# Reshaping a nanobody against a *Pseudomonas* acyl carrier protein

The most distinctive residue of this site is a serine. In acyl carrier proteins, a serine at the start of a helix typically carries the prosthetic group that holds the growing acyl chain. The target here is a putative acyl carrier protein from *Pseudomonas*, and the binder is a nanobody of 114 residues. Nothing below was measured in a laboratory: the structures and the binding effects alike are computational predictions.

Target sequence: MNASVAQTCIESKVIALLSGYFPTSQGKIGRCSRLVEDLNVDSVDVVEIIIMLDEAFNVDLPPYQVEAWNSVSDIIHSVAAARGA

Starting nanobody sequence: QVQLVESGGGLVQVGGSLRLSCVVSGSVSDSYSIGWYRQAPGKRREMVADILRRGRLLYAGSVKGRFTISRDNAKKTSYLQMNNVKPEDTGVYYCRLFDKRRYWGQGTQVTVSS

Structure prediction before any mutation:
Amino acid sequence: MNASVAQTCIESKVIALLSGYFPTSQGKIGRCSRLVEDLNVDSVDVVEIIIMLDEAFNVDLPPYQVEAWNSVSDIIHSVAAARGA
Amino acid sequence: QVQLVESGGGLVQVGGSLRLSCVVSGSVSDSYSIGWYRQAPGKRREMVADILRRGRLLYAGSVKGRFTISRDNAKKTSYLQMNNVKPEDTGVYYCRLFDKRRYWGQGTQVTVSS
Repeated sequence: MNASVAQTCIESKVIALLSGYFPTSQGKIGRCSRLVEDLNVDSVDVVEIIIMLDEAFNVDLPPYQVEAWNSVSDIIHSVAAARGA
Repeated sequence: QVQLVESGGGLVQVGGSLRLSCVVSGSVSDSYSIGWYRQAPGKRREMVADILRRGRLLYAGSVKGRFTISRDNAKKTSYLQMNNVKPEDTGVYYCRLFDKRRYWGQGTQVTVSS
């Protein structure tokens, strides 16, 4: 699987997971959605997201990288990097 | 149906120790995450410690070095060893399990007195 196709699959799956996690209060989630400002993410949500990503992608995301997350795009990038991109 | 039963909460003196237990019953896969969260009065619930499905340990910065999370897979039990407790550790401690979806326990009160 080439890197471009793998990253597109990662983006779609991450957005689907987050949309399922935030279904009723957040509207449409996209890669530019901001975690705090748009999705009202807190520390419990961050841990839940890490767990969902671990189960979905079999990745161990480092805490320092997670602490730098501001948007959905950052999550997608972290997953892609952990899978060896 | 998955059920989580916490025990071991109570009153503990500052600097003391307490061990919490969370027993998992019901049908779970061979690969689940389990952890401890807490909520102090007037504050949001926060992660204390978690064991991810592949065994990676997560700790909140405020408890690192003082608390230890562990699990016994044969007994389907998670433990939180709380050492050198501080007043800010006071709160309701919840067990949480993730196996395709989230499960929460009812919570156990920990009160740190001076």

The serine is the target's Ser43. Around it lie nonpolar residues such as Val44, Val47, Ile50 and Ile51, and many acidic ones, including Glu48, Asp54, Glu55 and Asp60. Each mutant below was built on the best design so far, which at first was the starting nanobody.

## 1. Asparagine in place of Arg54, glycine in place of Arg56

Both arginines sit in CDR2. The starting nanobody had no dependable predicted placement on the target, so their contacts could not be stated. Compared with the best design so far, the double mutant was predicted to be worse, and the starting design was kept. The mutant had no reliable placement either, so contacts cannot explain the result.

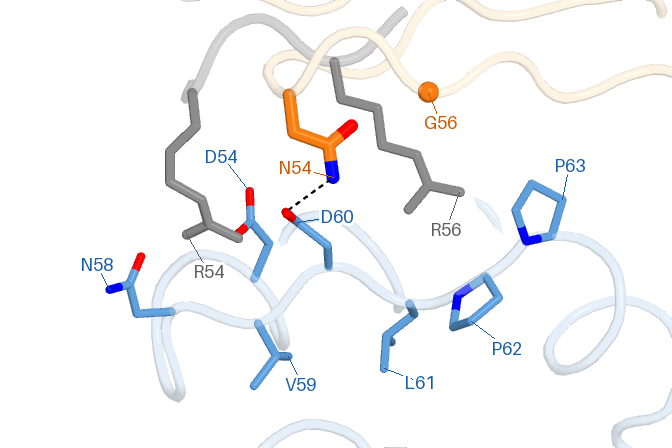
Asparagine in place of Arg54 and glycine in place of Arg56, with old side chains in gray, new ones in orange and target residues, including Asp54, Asn58 and Asp60, in blue. Dashes in these pictures mark polar contacts in a single prediction; the text goes by what most predictions agree on, which may be fewer bonds.

## 2. Leucine in place of Arg54

This mutation replaced a long, positively charged side chain with a nonpolar one; the contacts of Arg54 were still unknown. Per the model, it probably impaired recognition of the target, so the starting design stayed. Again no trustworthy placement emerged. The loss of positive charge near an acidic surface is a possible reason, no more.

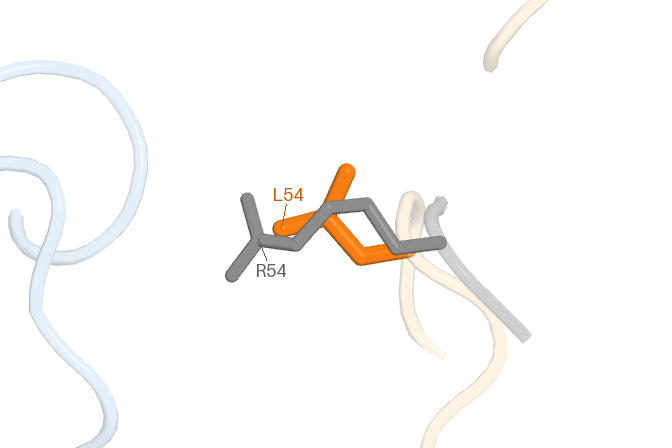
Leucine in place of Arg54, with the old binder laid onto the new pose and no target residue close enough to be drawn.

## 3. Glutamate in place of Arg56, histidine in place of Arg102

Arg56 is in CDR2 and Arg102 in CDR3, and neither had contacts that could be trusted. The predicted effect was unfavorable for binding, and the starting design remained the reference. Glutamate brings negative charge toward an acidic target, which may have hurt, but the two mutations cannot be separated.

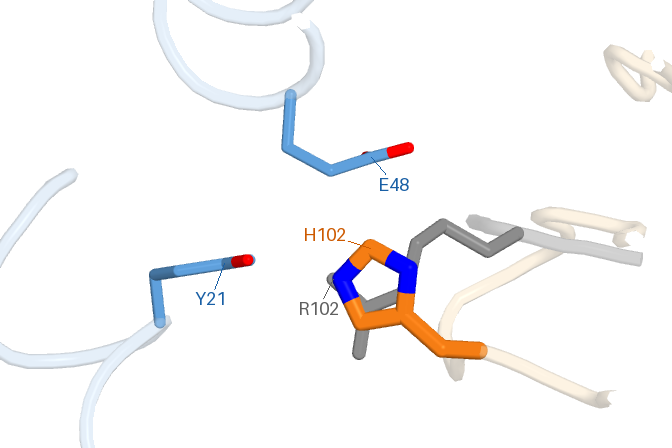
Histidine in place of Arg102, with the target's Tyr21 and Glu48.

## 4. Isoleucine in place of Arg56

Here the charged side chain at position 56 gave way to a branched, nonpolar one. Compared with the best design so far, the mutant was predicted to be far better, and it became the new best. The complex now had a dependable predicted placement, with Ile56 against the target's Asp60 and Pro63. A nonpolar side chain probably suits the proline.

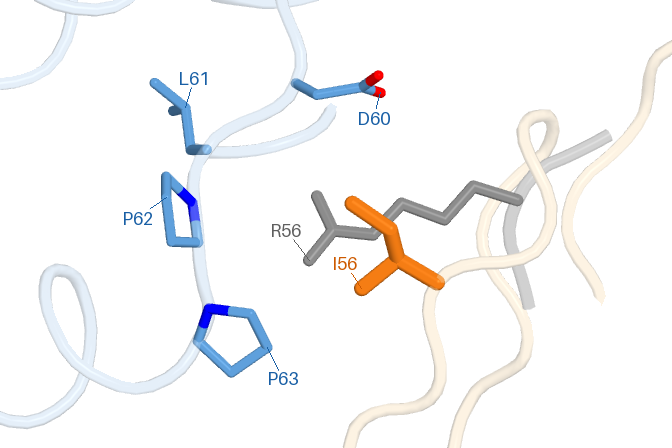
Isoleucine in place of Arg56, with the target's Asp60, Leu61, Pro62 and Pro63.

## 5. Isoleucine in place of Val28, asparagine in place of Arg54

Val28, in CDR1, made no lasting contact with the target. Arg54 formed salt bridges with the target's Asp54 and Asp60, and both hydrogen-bonded to and packed against its Asn58. Per the model, the pair probably impaired recognition of the target, and severely; the best design so far was unchanged. The reliable placement was gone. Loss of the arginine's charge is a plausible cause, though this mutant does not isolate it.

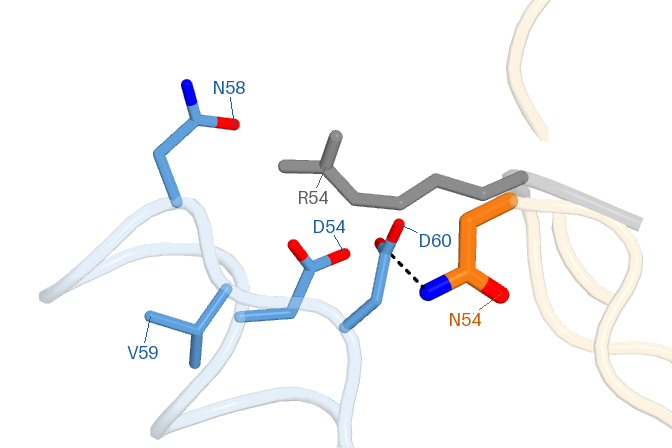
Asparagine in place of Arg54, with the target's Asp54, Asn58, Val59 and Asp60.

## 6. Asparagine in place of Asp50, isoleucine in place of Arg54

Asp50 lay at the fringe of the interface, only just reaching the target's Val47, while Arg54 held the same acidic partners as before. The predicted effect was strongly unfavorable for binding, and the mutant was set aside. No dependable placement remained. Isoleucine cannot form salt bridges, which probably mattered, but the change at position 50 came with it.

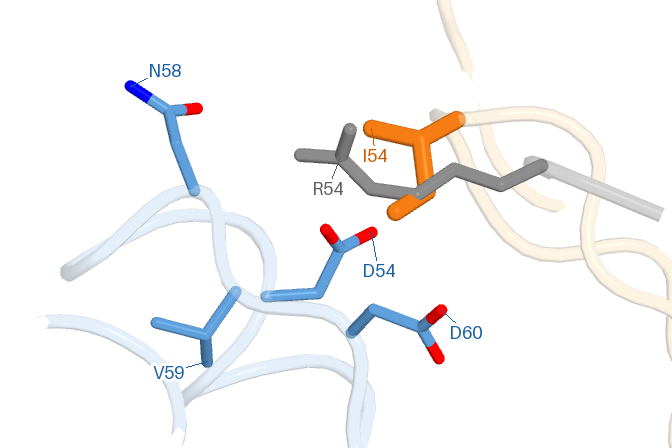
Isoleucine in place of Arg54, with the target's Asp54, Asn58, Val59 and Asp60.

## 7. Tyrosine in place of Phe98

Phe98, in CDR3, packed against the target's Ile51 and Glu55. Tyrosine keeps the aromatic ring and adds a hydroxyl group. Compared with the best design so far, the mutant was predicted to be better, and it was carried forward. Tyr98 kept both packing contacts and gained a hydrogen bond to Glu55, the likely source of the improvement.

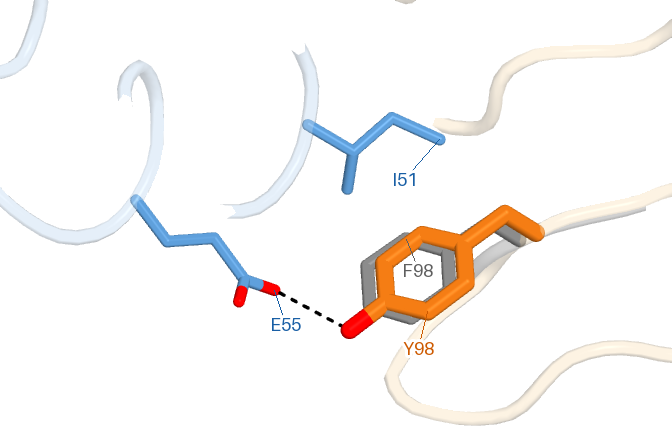
Tyrosine in place of Phe98, with the target's Ile51 and Glu55.

## 8. Tryptophan in place of Arg54

In the new best design, Arg54 bridged to the target's Asp54 and Asp60, hydrogen-bonded to Asn58 and to the backbone of Val59, and packed against Asn58 and Asp60. Per the model, this mutation probably impaired recognition of the target by a wide margin, so Arg54 stayed. The placement was no longer reliable. Tryptophan offers bulk and an aromatic ring but no positive charge for the two aspartates.

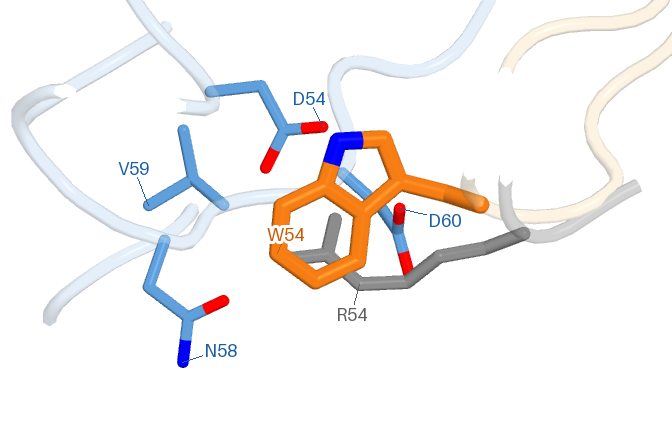
Tryptophan in place of Arg54, laid onto the earlier design's pose, with the target's Asp54, Asn58, Val59 and Asp60.

## 9. Asparagine in place of Arg54

This mutation stood alone, against the same set of arginine contacts. The predicted effect was strongly unfavorable for binding, and the best design so far held. Asn54 kept packing and a hydrogen bond at the target's Asp60, but both salt bridges were gone, as was a hydrogen bond from the binder's Arg53 to the target's Asn58. A short, neutral side chain probably cannot replace the arginine's charge and reach.

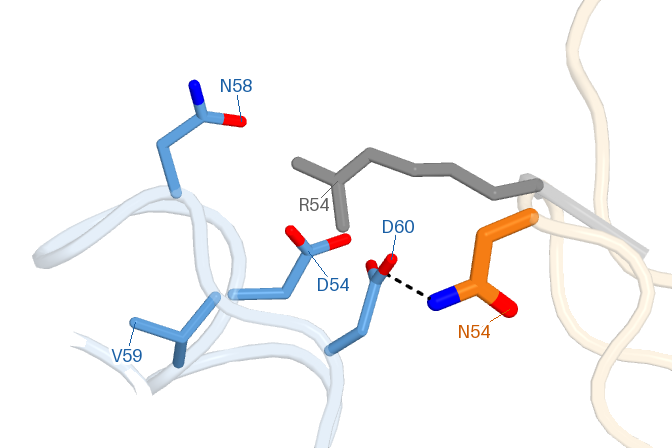
Asparagine in place of Arg54, tested alone, with the target's Asp54, Asn58, Val59 and Asp60.

## 10. Threonine in place of Arg54, lysine in place of Arg102

Arg54 had its full set of contacts, and Arg102 both packed against and formed a salt bridge with the target's Glu48. Compared with the best design so far, the double mutant was predicted to be far worse, and it was not carried forward. Neither new residue had a dependable placement. Threonine's lack of charge is the likelier problem, since lysine remains positive, but the pair does not prove it.

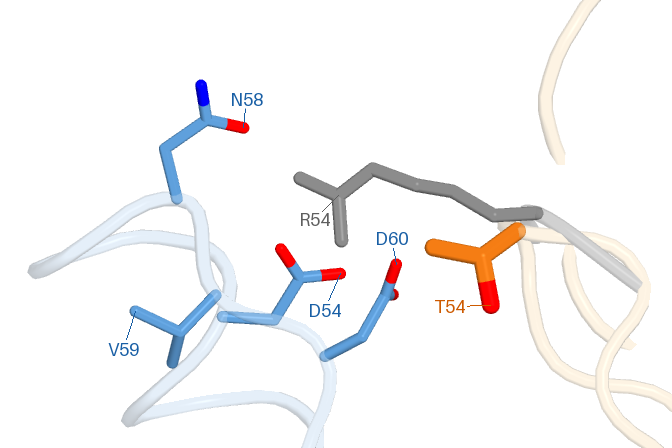
Threonine in place of Arg54, laid onto the earlier design's pose, with the target's Asp54, Asn58, Val59 and Asp60.

## 11. Phenylalanine in place of Tyr59

Tyr59, in CDR2, made no lasting contact with the target. The mutation removes only its hydroxyl group. Per the model, it probably left recognition of the target intact, and the best design so far was kept. Phe59 made no lasting contact either, so the hydroxyl probably plays no direct part in binding.

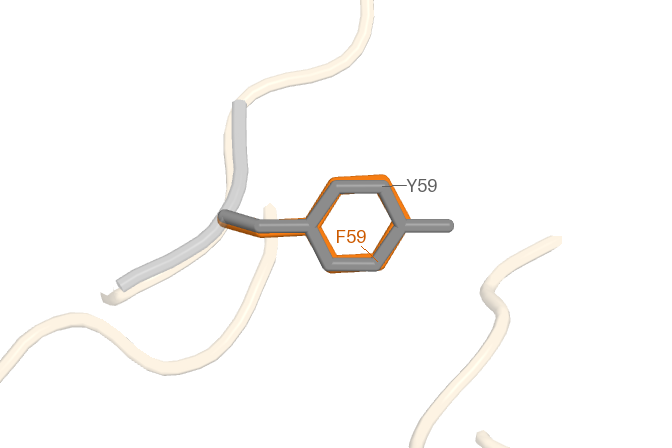
Phenylalanine in place of Tyr59, with no target residue close enough to be drawn.

## 12. Tryptophan in place of Leu52

Leu52, in CDR2, packed against the target's Ile50. The predicted effect of the larger side chain was strongly unfavorable for binding, and leucine stayed. Trp52 touched more of the target, namely Ile50, Ile51 and Asp54. Meanwhile, Arg53 lost its hydrogen bond to Asn58, Arg54 its bond to the backbone of Val59, and Tyr98 its packing on Glu55. The extra bulk probably disturbed these neighbors.

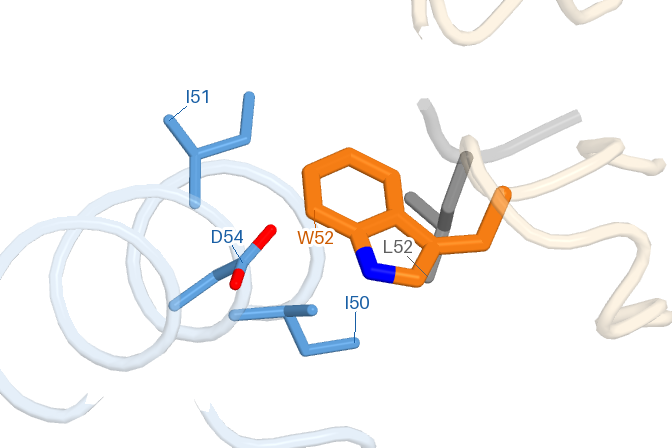
Tryptophan in place of Leu52, with the target's Ile50, Ile51 and Asp54.

## 13. Alanine in place of Leu58, isoleucine in place of Arg96

Leu58, in CDR2, packed against the target's Pro63; Arg96, in CDR3, formed a salt bridge with its Glu48. Compared with the best design so far, the double mutant was predicted to be far worse, and it was dropped. Its placement was not dependable. One mutation removed nonpolar surface and the other a charge, and their shares cannot be told apart.

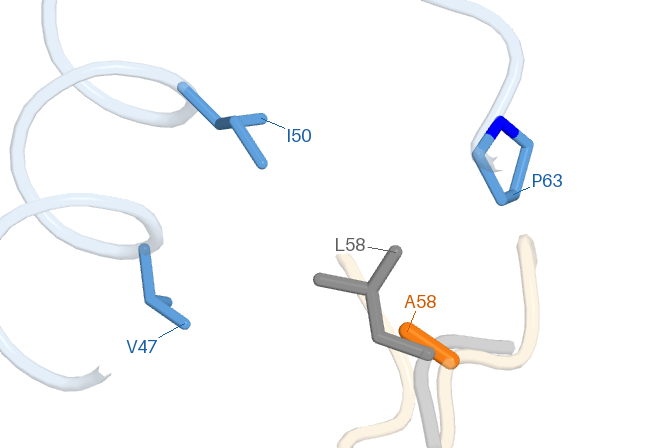
Alanine in place of Leu58, laid onto the earlier design's pose, with the target's Val47, Ile50 and Pro63.

## 14. Glycine in place of Tyr98

Tyr98 packed against the target's Ile51 and Glu55 and hydrogen-bonded to Glu55. Per the model, this mutation probably impaired recognition of the target, so tyrosine was retained. Gly98 made no lasting contact, although the binder's Arg102 newly packed against Ile51. With no side chain, glycine probably could not make up for the lost ring and hydroxyl.

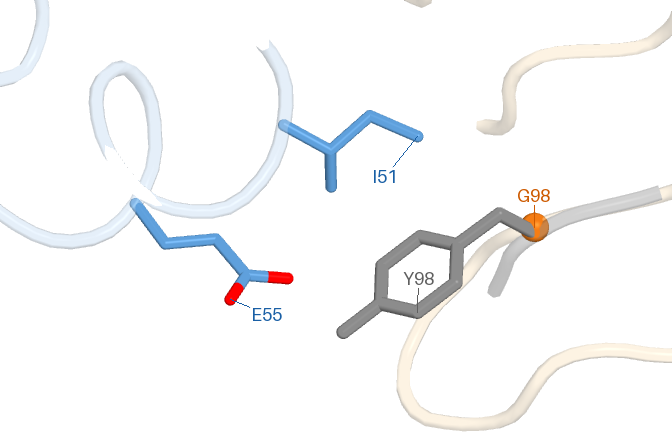
Glycine in place of Tyr98, with the target's Ile51 and Glu55.

## 15. Aspartate in place of Ile56, glycine in place of Arg96

Ile56 packed against the target's Asp60 and Pro63, and Arg96 bridged to its Glu48. The predicted effect was favorable for binding, and this double mutant became the best design so far. The contacts do not explain why. Asp56 still packed against Pro63 but sat near the like-charged Asp60, and Gly96 had no lasting contact. Arg53 also lost its hydrogen bond to Asn58, and Arg54 its salt bridge with Asp60. Neither mutation can be given the credit.

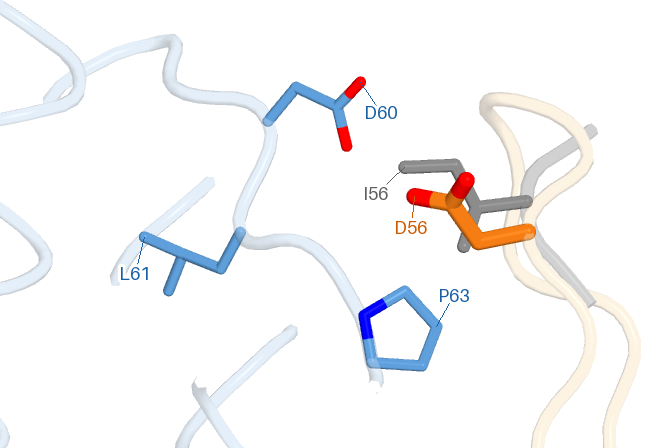
Aspartate in place of Ile56, with the target's Asp60, Leu61 and Pro63.

## 16. Phenylalanine in place of Leu58

Leu58 still packed against the target's Pro63. Compared with the best design so far, the mutant was predicted to be equivalent, and leucine was kept. Phe58 reached Ile50 and Val66 as well as Pro63, without a predicted gain. The spot seems to accept either nonpolar side chain.

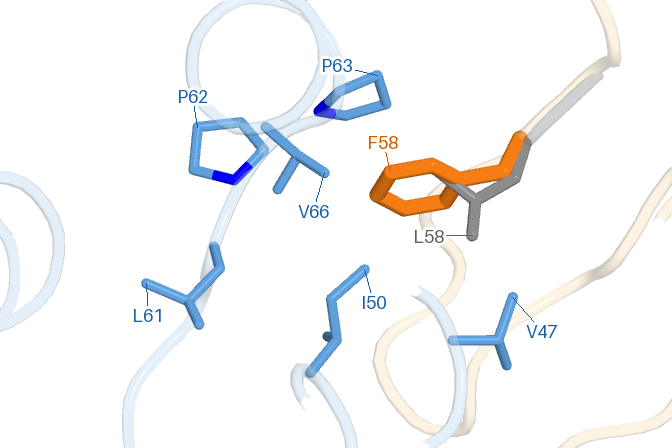
Phenylalanine in place of Leu58, with target residues including Val47, Ile50, Pro63 and Val66.

## 17. Histidine in place of Arg53

Arg53, in CDR2, formed a salt bridge with the target's Asp54. Per the model, this mutation probably impaired recognition of the target severely, and arginine stayed. His53 packed against Ile51 and Asp54 and hydrogen-bonded to Asp54. Tyr98 and Trp104 gained packing on Glu48 and Val44, but Met47 lost its packing on Val47, Arg54 its bond to the backbone of Val59, and Tyr98 its bond to Glu55. Histidine, usually neutral, is probably a weak substitute for a full positive charge.

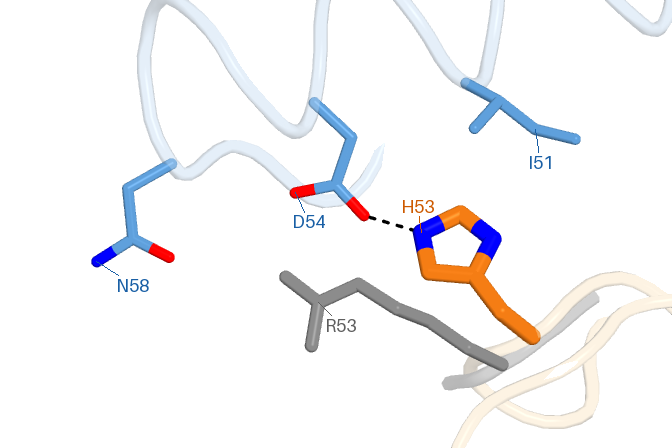
Histidine in place of Arg53, with the target's Ile51, Asp54 and Asn58.

## 18. Leucine in place of Tyr98

Tyr98 still packed against the target's Ile51 and Glu55 and hydrogen-bonded to Glu55. The predicted effect was strongly unfavorable for binding, and the mutant was rejected. Leu98 packed against Glu48 and Ile51, and Trp104 gained packing on Val44. Leucine cannot form the side-chain hydrogen bond, a likely part of the loss.

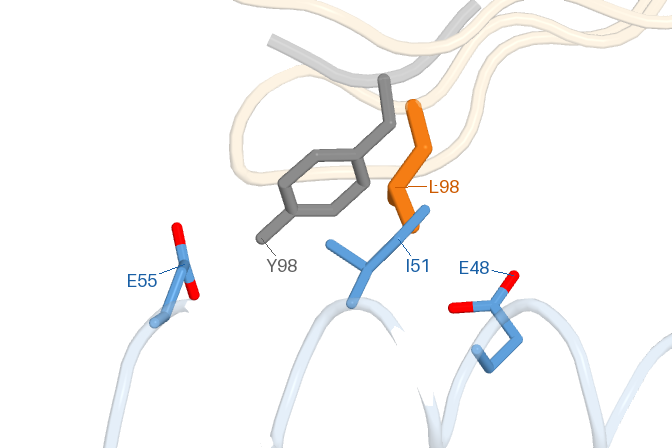
Leucine in place of Tyr98, with the target's Glu48, Ile51 and Glu55.

## 19. Serine in place of Asp50, lysine in place of Arg54

Asp50 was still at the fringe near the target's Val47. Arg54 bridged to Asp54, hydrogen-bonded to Asn58 and the backbone of Val59, and packed against Asp54, Val59 and Asp60. Compared with the best design so far, the double mutant was predicted to be worse, and it was not adopted. Ser50 stayed at the fringe. Lys54 kept the salt bridge and the bond to Asn58 but lost the rest, so positive charge alone probably does not suffice.

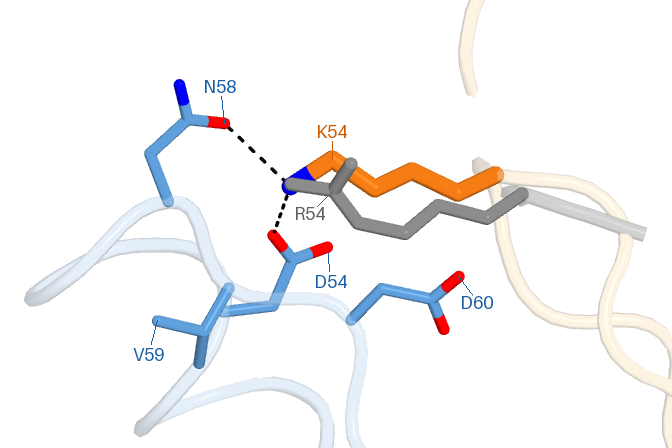
Lysine in place of Arg54, with the target's Asp54, Asn58, Val59 and Asp60.

## The best design overall

The best design overall was the one carrying aspartate in place of Arg56, glycine in place of Arg96 and tyrosine in place of Phe98. It was predicted to be far better than the starting nanobody, with a dependable modelled interface.

Final nanobody sequence: QVQLVESGGGLVQVGGSLRLSCVVSGSVSDSYSIGWYRQAPGKRREMVADILRRGDLLYAGSVKGRFTISRDNAKKTSYLQMNNVKPEDTGVYYCGLYDKRRYWGQGTQVTVSS

Its framework also contributes. Tyr37 and Arg45 pack against the target's Val44. Arg44 forms a salt bridge with Asp42 and hydrogen bonds with Asn40. The backbone of Met47 hydrogen-bonds to Ser43, and Lys64 bridges to Glu67.

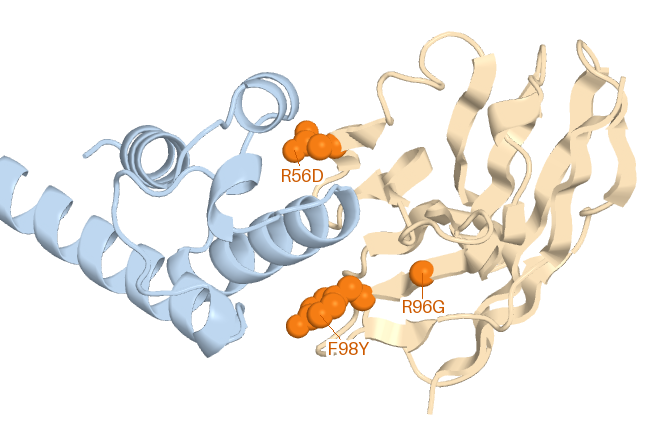
The whole final complex, with the target in pale blue, the binder in pale orange and the side chains that differ from the start as orange spheres.

## What this target wants from a binder

The predictions favor positive charge placed precisely against the acidic surface. Position 54 is the clearest case: arginine serves Asp54, Asn58 and Val59 together, and no replacement matched it. Asparagine and tryptophan failed there on their own, while lysine, tested alongside another mutation, kept only some of the contacts. Arginine is also favored at position 53, where histidine was the only alternative tried. Arg102 pairs with Glu48, but its replacements always came with other mutations, so its importance is less certain.

Between the charges, the predictions favor nonpolar side chains that fit. Leucine at position 52 suits Ile50, and tryptophan there appears too large. Position 58 accepts leucine or phenylalanine beside Pro63; alanine fared badly, but only together with a change at position 96. At position 98, tyrosine is favored over phenylalanine, glycine and leucine, consistent with a need for both a ring and a hydrogen bond to Glu55.

Position 56 calls for caution. Isoleucine clearly improved on arginine, yet aspartate was then accepted alongside glycine at position 96, despite the nearby Asp60. Which of those two changes helped remains open. Position 59 tolerates the loss of its hydroxyl, and the framework contacts were never tested by mutation.

What the predictions advise against, then, is giving up the arginines at positions 53 and 54, stripping tyrosine from position 98, or judging a mutation by how much it touches: Trp52 gained contacts and was still predicted to bind far worse.